# Side-chain changes in a minibinder against a DNA repair methyltransferase

The target was methylated-DNA--protein-cysteine methyltransferase from Methanococcoides, possibly a single domain of it: MYYDLIRTKLGTVLVAGDSEGLKVLNIQGGKRKYTIPSDWEQNRAFFKEVGEQLNQYLEGELKEFDVELSPEGSDFQKAVWDALTKIPYGKTVSYGAVAEMIGKPKAARAVGLANSLNPIQIIIPCHRVVSSSGKLAGYAGGLDVMMELLELEGIKTKDNGSGKFSI

The starting design was a 77-residue minibinder: FIDKFSEFLIEILIEEFEGGDEEAEELFMLMIDFVHSVEVQSLMNPEKAQEEFLEFLKERSEKSYELFKRILKRINQ

The predicted pose of the binder on its target:
């Protein structure tokens, strides 16, 4: 497993993967905590293209990633994450809509948990999933990062007070 | 990483919670809180993670603790 630490305007981003594809993109200042395993090897050259696309996206210059993804998880988790990749830039869907996309319309809560456990933030666009009423919840990188990504994509957000936000 | 405990929680949400039950909603919210409160590596050992989750529930909601224990009994039959 290769890894690198990429500096961005969102802070330091951990990327990890191998010849099968990218497996991890984690914003290291977020809620989800990653300790880098001692058997991972740092390889900056391996992630050069991922890093370039990530910074282009964050500057508003790139709307679709061209990165091979190989996230690890259950068949259900991978189905959810695959469905997320189909949500267009600048658009949002509900957790229930994602459940329908994967053929499990009654599984919105399970979709919500899988969405919050997305191992490849940004590129798998879990920030594009909101409640049916537009409330922001359950983003792996934290709600402040989620709002910043939505606004970068042209989606306005609201502060509803008490740490609650919506579109 | 293979997060086996989160896979188990997802299966519970699929199999045990097809509708909007208020007790189910509280347990679901506590699942989210728990998985974000621990390191990713801690979730790779499902037996240890399950023990920690039971303690997490017991400290926060007796109803959710008892509900999860009933689900565990049903699964292990």

All structures and binding outcomes here were predicted by computation, and none was measured.

The site centred on a helical surface of the target, where F76, A110, L113, A114 and L117 formed a nonpolar patch beside the positively charged R109. The binder's first helix laid I10, L13 and I14 on this patch. Its second helix added I32 and V35, and met target R109 with E25 and F28. Farther along, binder V40 and Q41 reached a target loop running from R32 to T35.

Each mutant was built on and compared with the template, meaning the best design up to that point.

1. With F1Y+L13Q, the predicted affinity of the binder for the target fell. In the first helix, L13 had rested against target R109, A110 and L113, whereas glutamine touched only A110 and hydrogen-bonded to its backbone. At the binder's N-terminus, the ring moved from target Y34 to P37. Losing nonpolar cover over the patch may have been costly, but neither change was tested alone. The starting design remained the template.

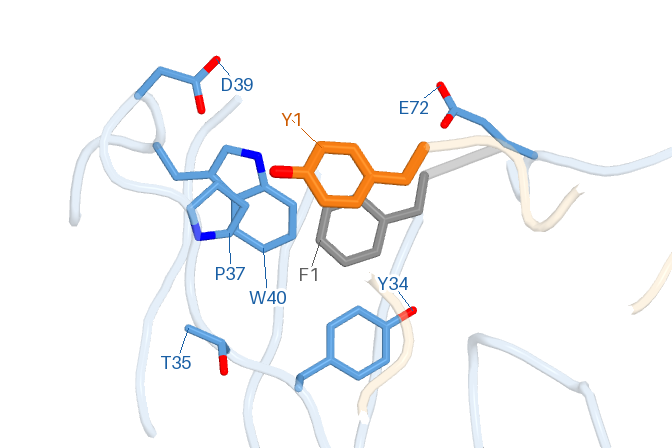
F1Y is shown near target Y34, P37 and E72, with the old side chain gray, the new one orange and target residues blue. Here and below, any dashes link polar atoms that lie close in one sampled model; only those that persist from model to model count as bonds in the text.

2. Swapped into the template, I10K greatly impaired predicted binding. Isoleucine had reached from the first helix to target F76, Q77, L113 and A114, and lysine kept only F76. Binder F1 also lost its target contacts, and I14 left target F76. A charged side chain was probably a poor match for this largely nonpolar surface, since burying a charge means stripping away its water.

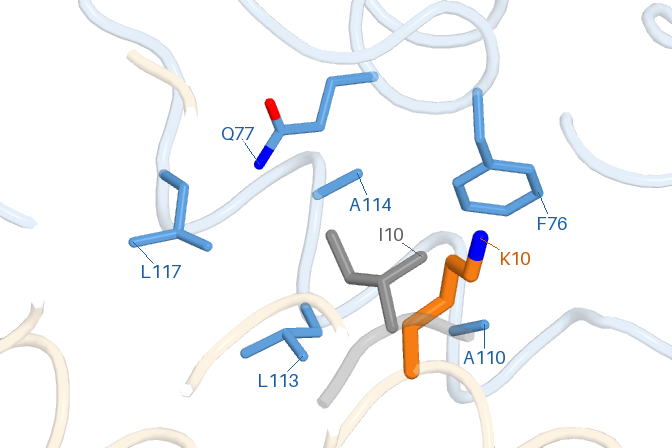
I10K is shown among target F76, Q77, L113 and A114.

3. I14W+E18W yielded a binder expected to grip the target far less firmly than the template did. I14, in the first helix, had fitted against target F76 and A110, while E18, in the following loop, had no consistent partner. The mutant could not be placed reliably on the target, so its contacts offered no explanation. Tryptophan may have been too bulky at position 14, although either change could have been responsible.

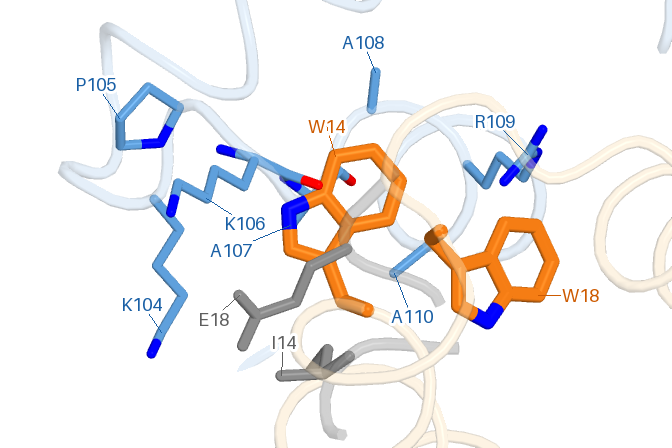
I14W+E18W is shown overlaid on the template's pose, near target K104, K106, R109 and A110.

4. A24L left predicted affinity about as it was. Alanine, in the second helix, had only grazed target R109, and leucine made no lasting contact with the target. A larger nonpolar side chain apparently found nothing useful to cover at this edge, and the change was not kept.

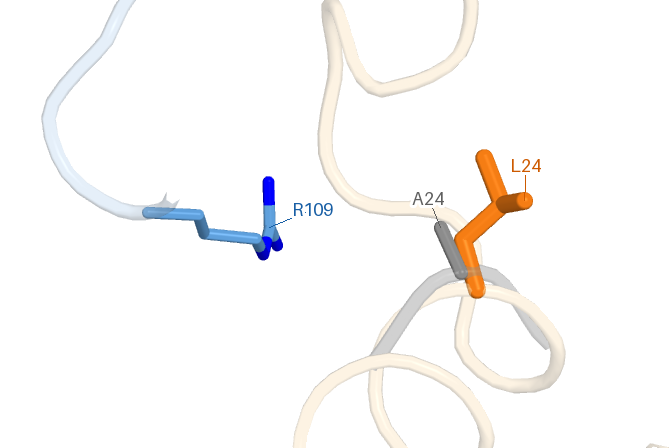
A24L is shown beside target R109.

5. With E25Y, the modelled affinity dropped. Glutamate in the second helix had formed a salt bridge with target R109, and tyrosine simply lay against that arginine. New contacts from binder I2 to target G73 and from binder I32 to target G138 did not make up the difference. A negative charge seemed to suit this position better than a neutral ring, and the template kept E25.

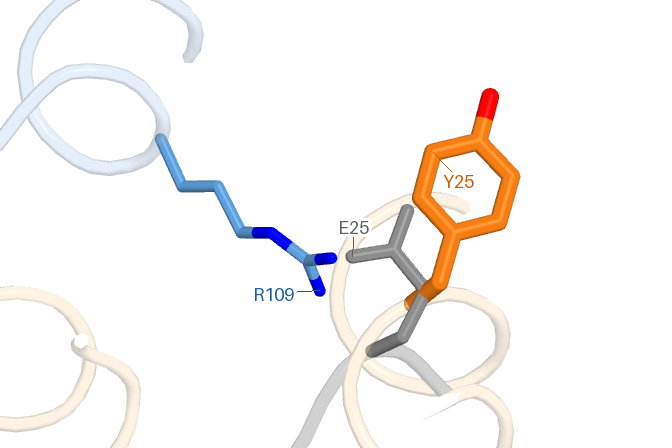
E25Y is shown beside target R109.

6. Introduced into the template, Q41T did not appreciably alter predicted binding. Glutamine in the third helix had hydrogen-bonded to the backbone of target T35, and the shorter threonine had no stable contact. Meanwhile, binder H36 gained packing and a hydrogen bond with target S116. Either the lost bond was worth little or these gains offset it. Q41 stayed.

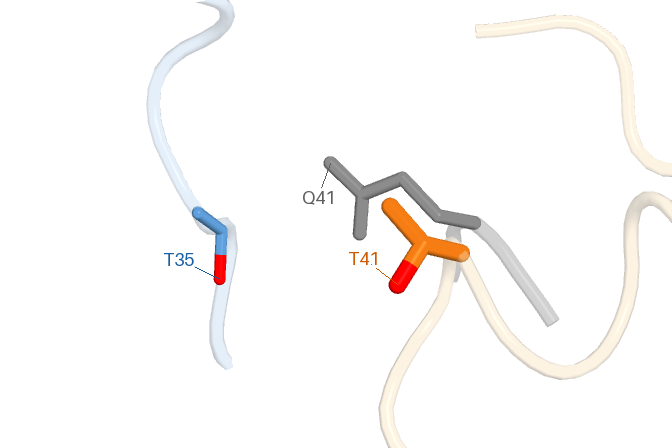
Q41T is shown beside target T35.

7. F28L gave a binder predicted to hold the target about as firmly as the template. Phenylalanine in the second helix had leaned on target R109, and leucine touched both R109 and L113. Other contacts shifted: binder A24 and I32 gained packing, while the losses included the salt bridge from binder E25 to target R109. The aromatic ring appeared dispensable, but the change was not carried forward.

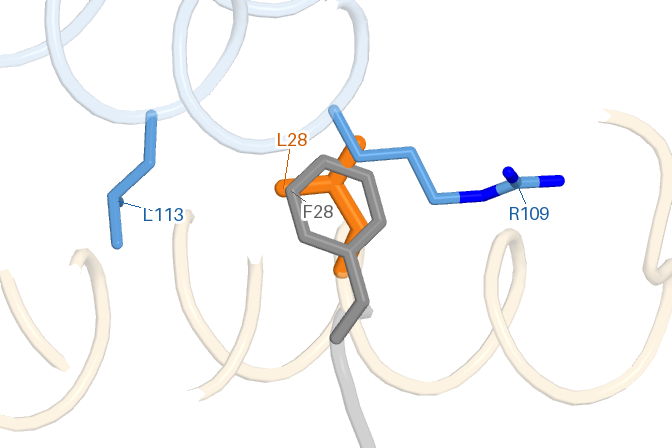
F28L is shown with target R109 and L113.

8. F1M improved predicted affinity for the target. Methionine kept the backbone hydrogen bond from the binder's N-terminus to target E72 but gave up the ring's contact with target Y34. Elsewhere, binder D3 gained a salt bridge with target R32, and binder F28 and I32 reached target G112 and S116, respectively. Since methionine added no contact of its own, the benefit may have come from letting the binder settle differently. This mutant became the template.

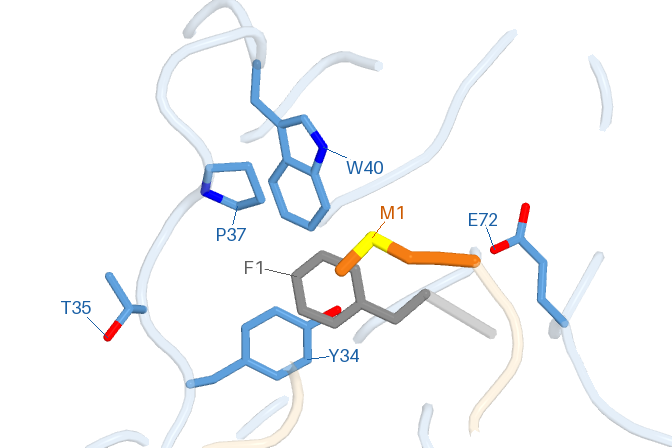
F1M is shown near target Y34, P37 and E72.

9. With E25D+F28A, the computed affinity rose. Both side chains in the second helix became shorter: aspartate preserved the salt bridge with target R109, and alanine still touched R109 while giving up target G112 and L113. Binder M31 now met target L113, binder A24 met target R109, and binder E18 paired with target K106, although binder D3 lost its salt bridge. Less bulk may have let neighbouring residues approach the target, but the credit could not be divided between the changes. Both joined F1M in the template.

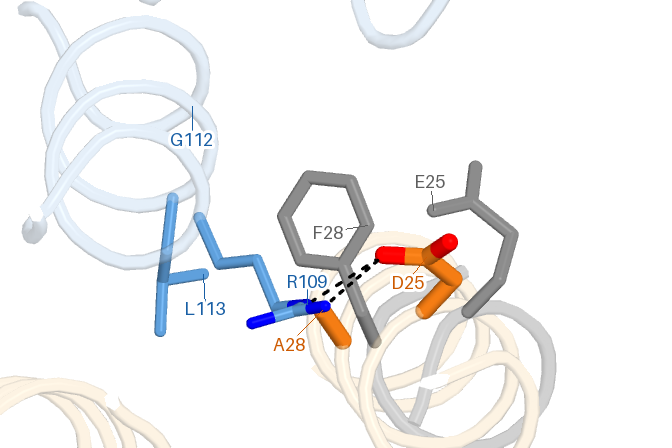
E25D+F28A is shown with target R109, G112 and L113.

10. Placed in the new template, S6E impaired modelled binding. Serine in the first helix had sat against target L117, and glutamate kept that contact while adding a salt bridge to target R32. However, the bridge between binder E18 and target K106 disappeared. The new ion pair may not have repaid that loss and the cost of putting a charge beside a leucine. S6 was retained.

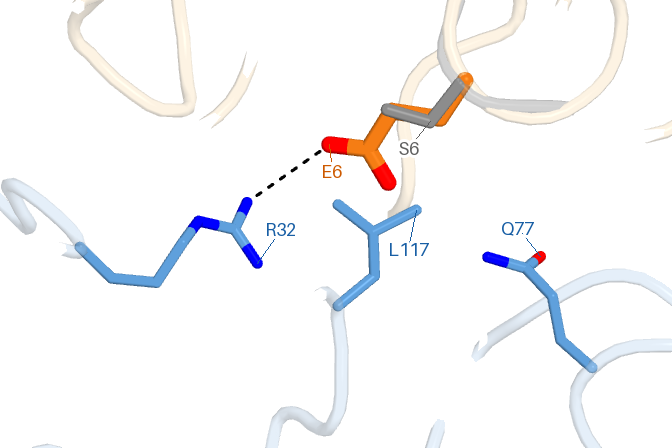
S6E is shown with target R32, Q77 and L117.

11. M31F+V40W produced a binder expected to grip much less firmly than the template. In the second helix, phenylalanine touched target L113 just as methionine had. In the third, tryptophan kept valine's contact with target Y34 and added R32, but lost the backbone-to-backbone hydrogen bond with target K33. Binder H36 and E39 also lost their packing against target K31 and K33, respectively. Added bulk plausibly disturbed the fit along this target loop, though neither change was isolated. Both were dropped.

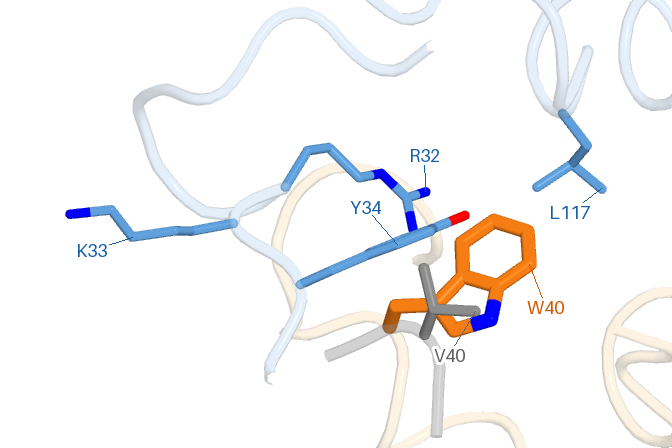
V40W is shown with target R32, K33, Y34 and L117.

12. I14D+E39N sharply weakened predicted affinity. Aspartate abandoned isoleucine's contacts with target F76 and A110 and formed a salt bridge with target K104. Nearby, binder E18 lost its bridge to target K106 and binder G19 its backbone hydrogen bond to target R109, although binder D21 gained a bridge to R109. In the loop before the third helix, asparagine kept most of glutamate's contacts with target K33 and T35, losing the bond to the T35 backbone. Lost nonpolar packing at position 14 was the likelier cause, but the paired changes left this unproven, and the template stood.

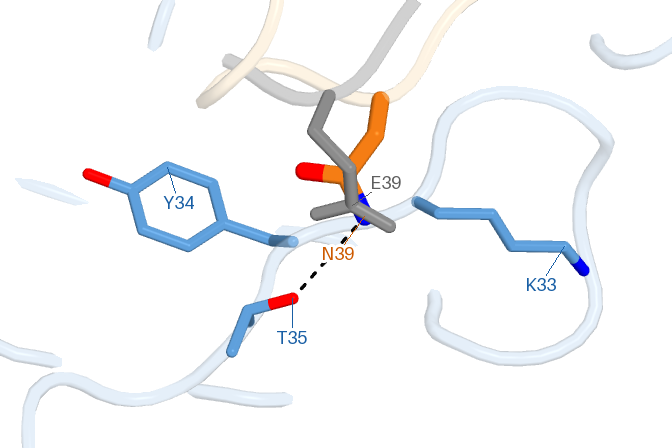
E39N is shown with target K33, Y34 and T35.

13. With M1F+I10L, the computed affinity fell steeply. The restored phenylalanine lay against target Y34 and W40, without the backbone hydrogen bond to target E72. Leucine kept all of isoleucine's partners and added target A110, yet binder E18, M31 and H36 lost contacts with target K106, L113 and K31, respectively. Undoing F1M probably explained part of the fall. Leucine's different branching may also have shifted the first helix, but I10L was never tested alone. Neither change was kept.

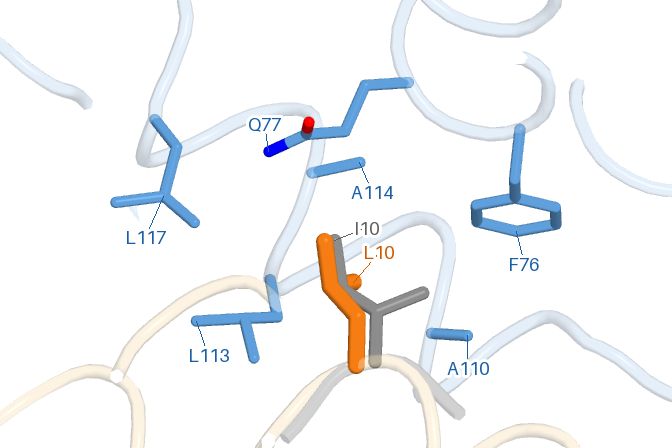
I10L is shown among target F76, Q77, A110, L113 and A114.

14. Swapped into the template, V40F+Q41L reduced predicted binding. Phenylalanine lost valine's backbone bond to target K33 and its contact with Y34, and only brushed target T35. Leucine lost glutamine's hydrogen bond to that threonine's backbone, and binder E39 also loosened its hold on the loop. Because Q41T had been tolerated on an earlier template, and V40W had also figured in a poorer mutant, a large ring at position 40 was the more likely culprit. The template was unchanged.

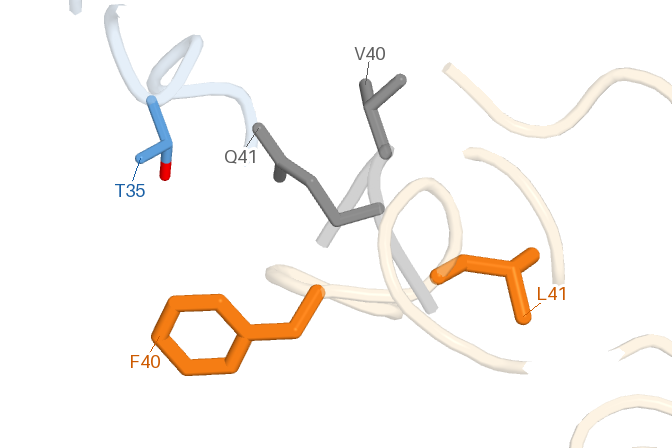
V40F+Q41L is shown near target T35, with the template overlaid on the mutant's pose.

15. E39F yielded a binder predicted to grip about as firmly as the template. Glutamate in the binder's loop had touched target K33 and hydrogen-bonded to T35. Phenylalanine packed against both, while binder Q41 gained a hydrogen bond to target T35. Packing and polar contacts seemed roughly interchangeable here, and the change was not adopted.

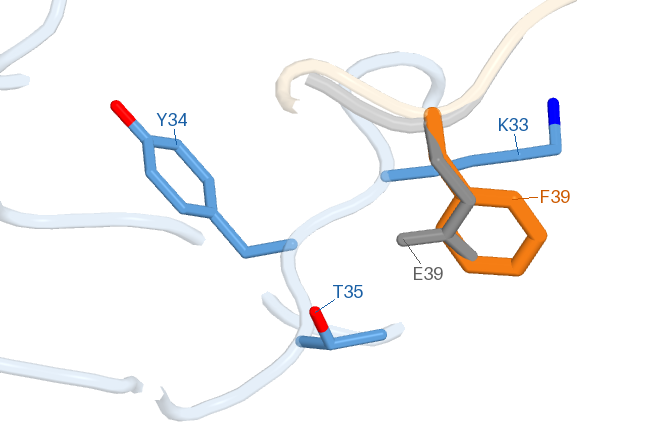
E39F is shown with target K33, Y34 and T35.

The best design overall was mutant 9, which carried F1M+E25D+F28A, had a confidently modelled interface and was predicted to bind far better than the start.

Its sequence was: MIDKFSEFLIEILIEEFEGGDEEADELAMLMIDFVHSVEVQSLMNPEKAQEEFLEFLKERSEKSYELFKRILKRINQ

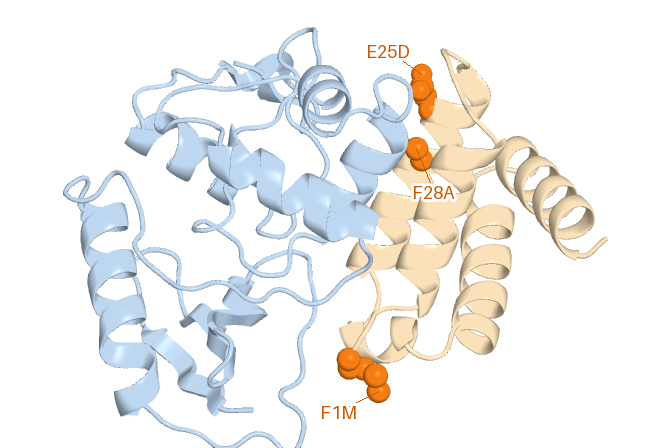
The final complex is shown with the target pale blue, the binder pale orange and the side chains of F1M+E25D+F28A as orange spheres.

Taken together, the predictions favored a nonpolar core, with binder I10, L13 and I14 covering target F76, A110, L113 and A114, supported by binder M31, I32 and V35 along target L113 and L117. Every mutant that put a polar or charged residue at position 10, 13 or 14 fared worse, although only I10K was tested alone. Even the mutants carrying I10L or I14W fared far worse, leaving isoleucine the best-supported choice at both positions.

Beside target R109, the predictions favored an acidic residue at binder position 25, best as aspartate paired with alanine at 28, an arrangement in which binder E18 also reached target K106. They preferred methionine to phenylalanine at position 1 and serine to glutamate at 6. At position 40, the compact valine allowed a backbone bond to target K33, whereas both mutants with a large ring there did poorly. Binder positions 24, 39 and 41 each tolerated a single change without benefit. Overall, the models argued against charge on the nonpolar patch, against bulk beside the target loop, and against taking a new salt bridge as a gain without checking what was lost elsewhere.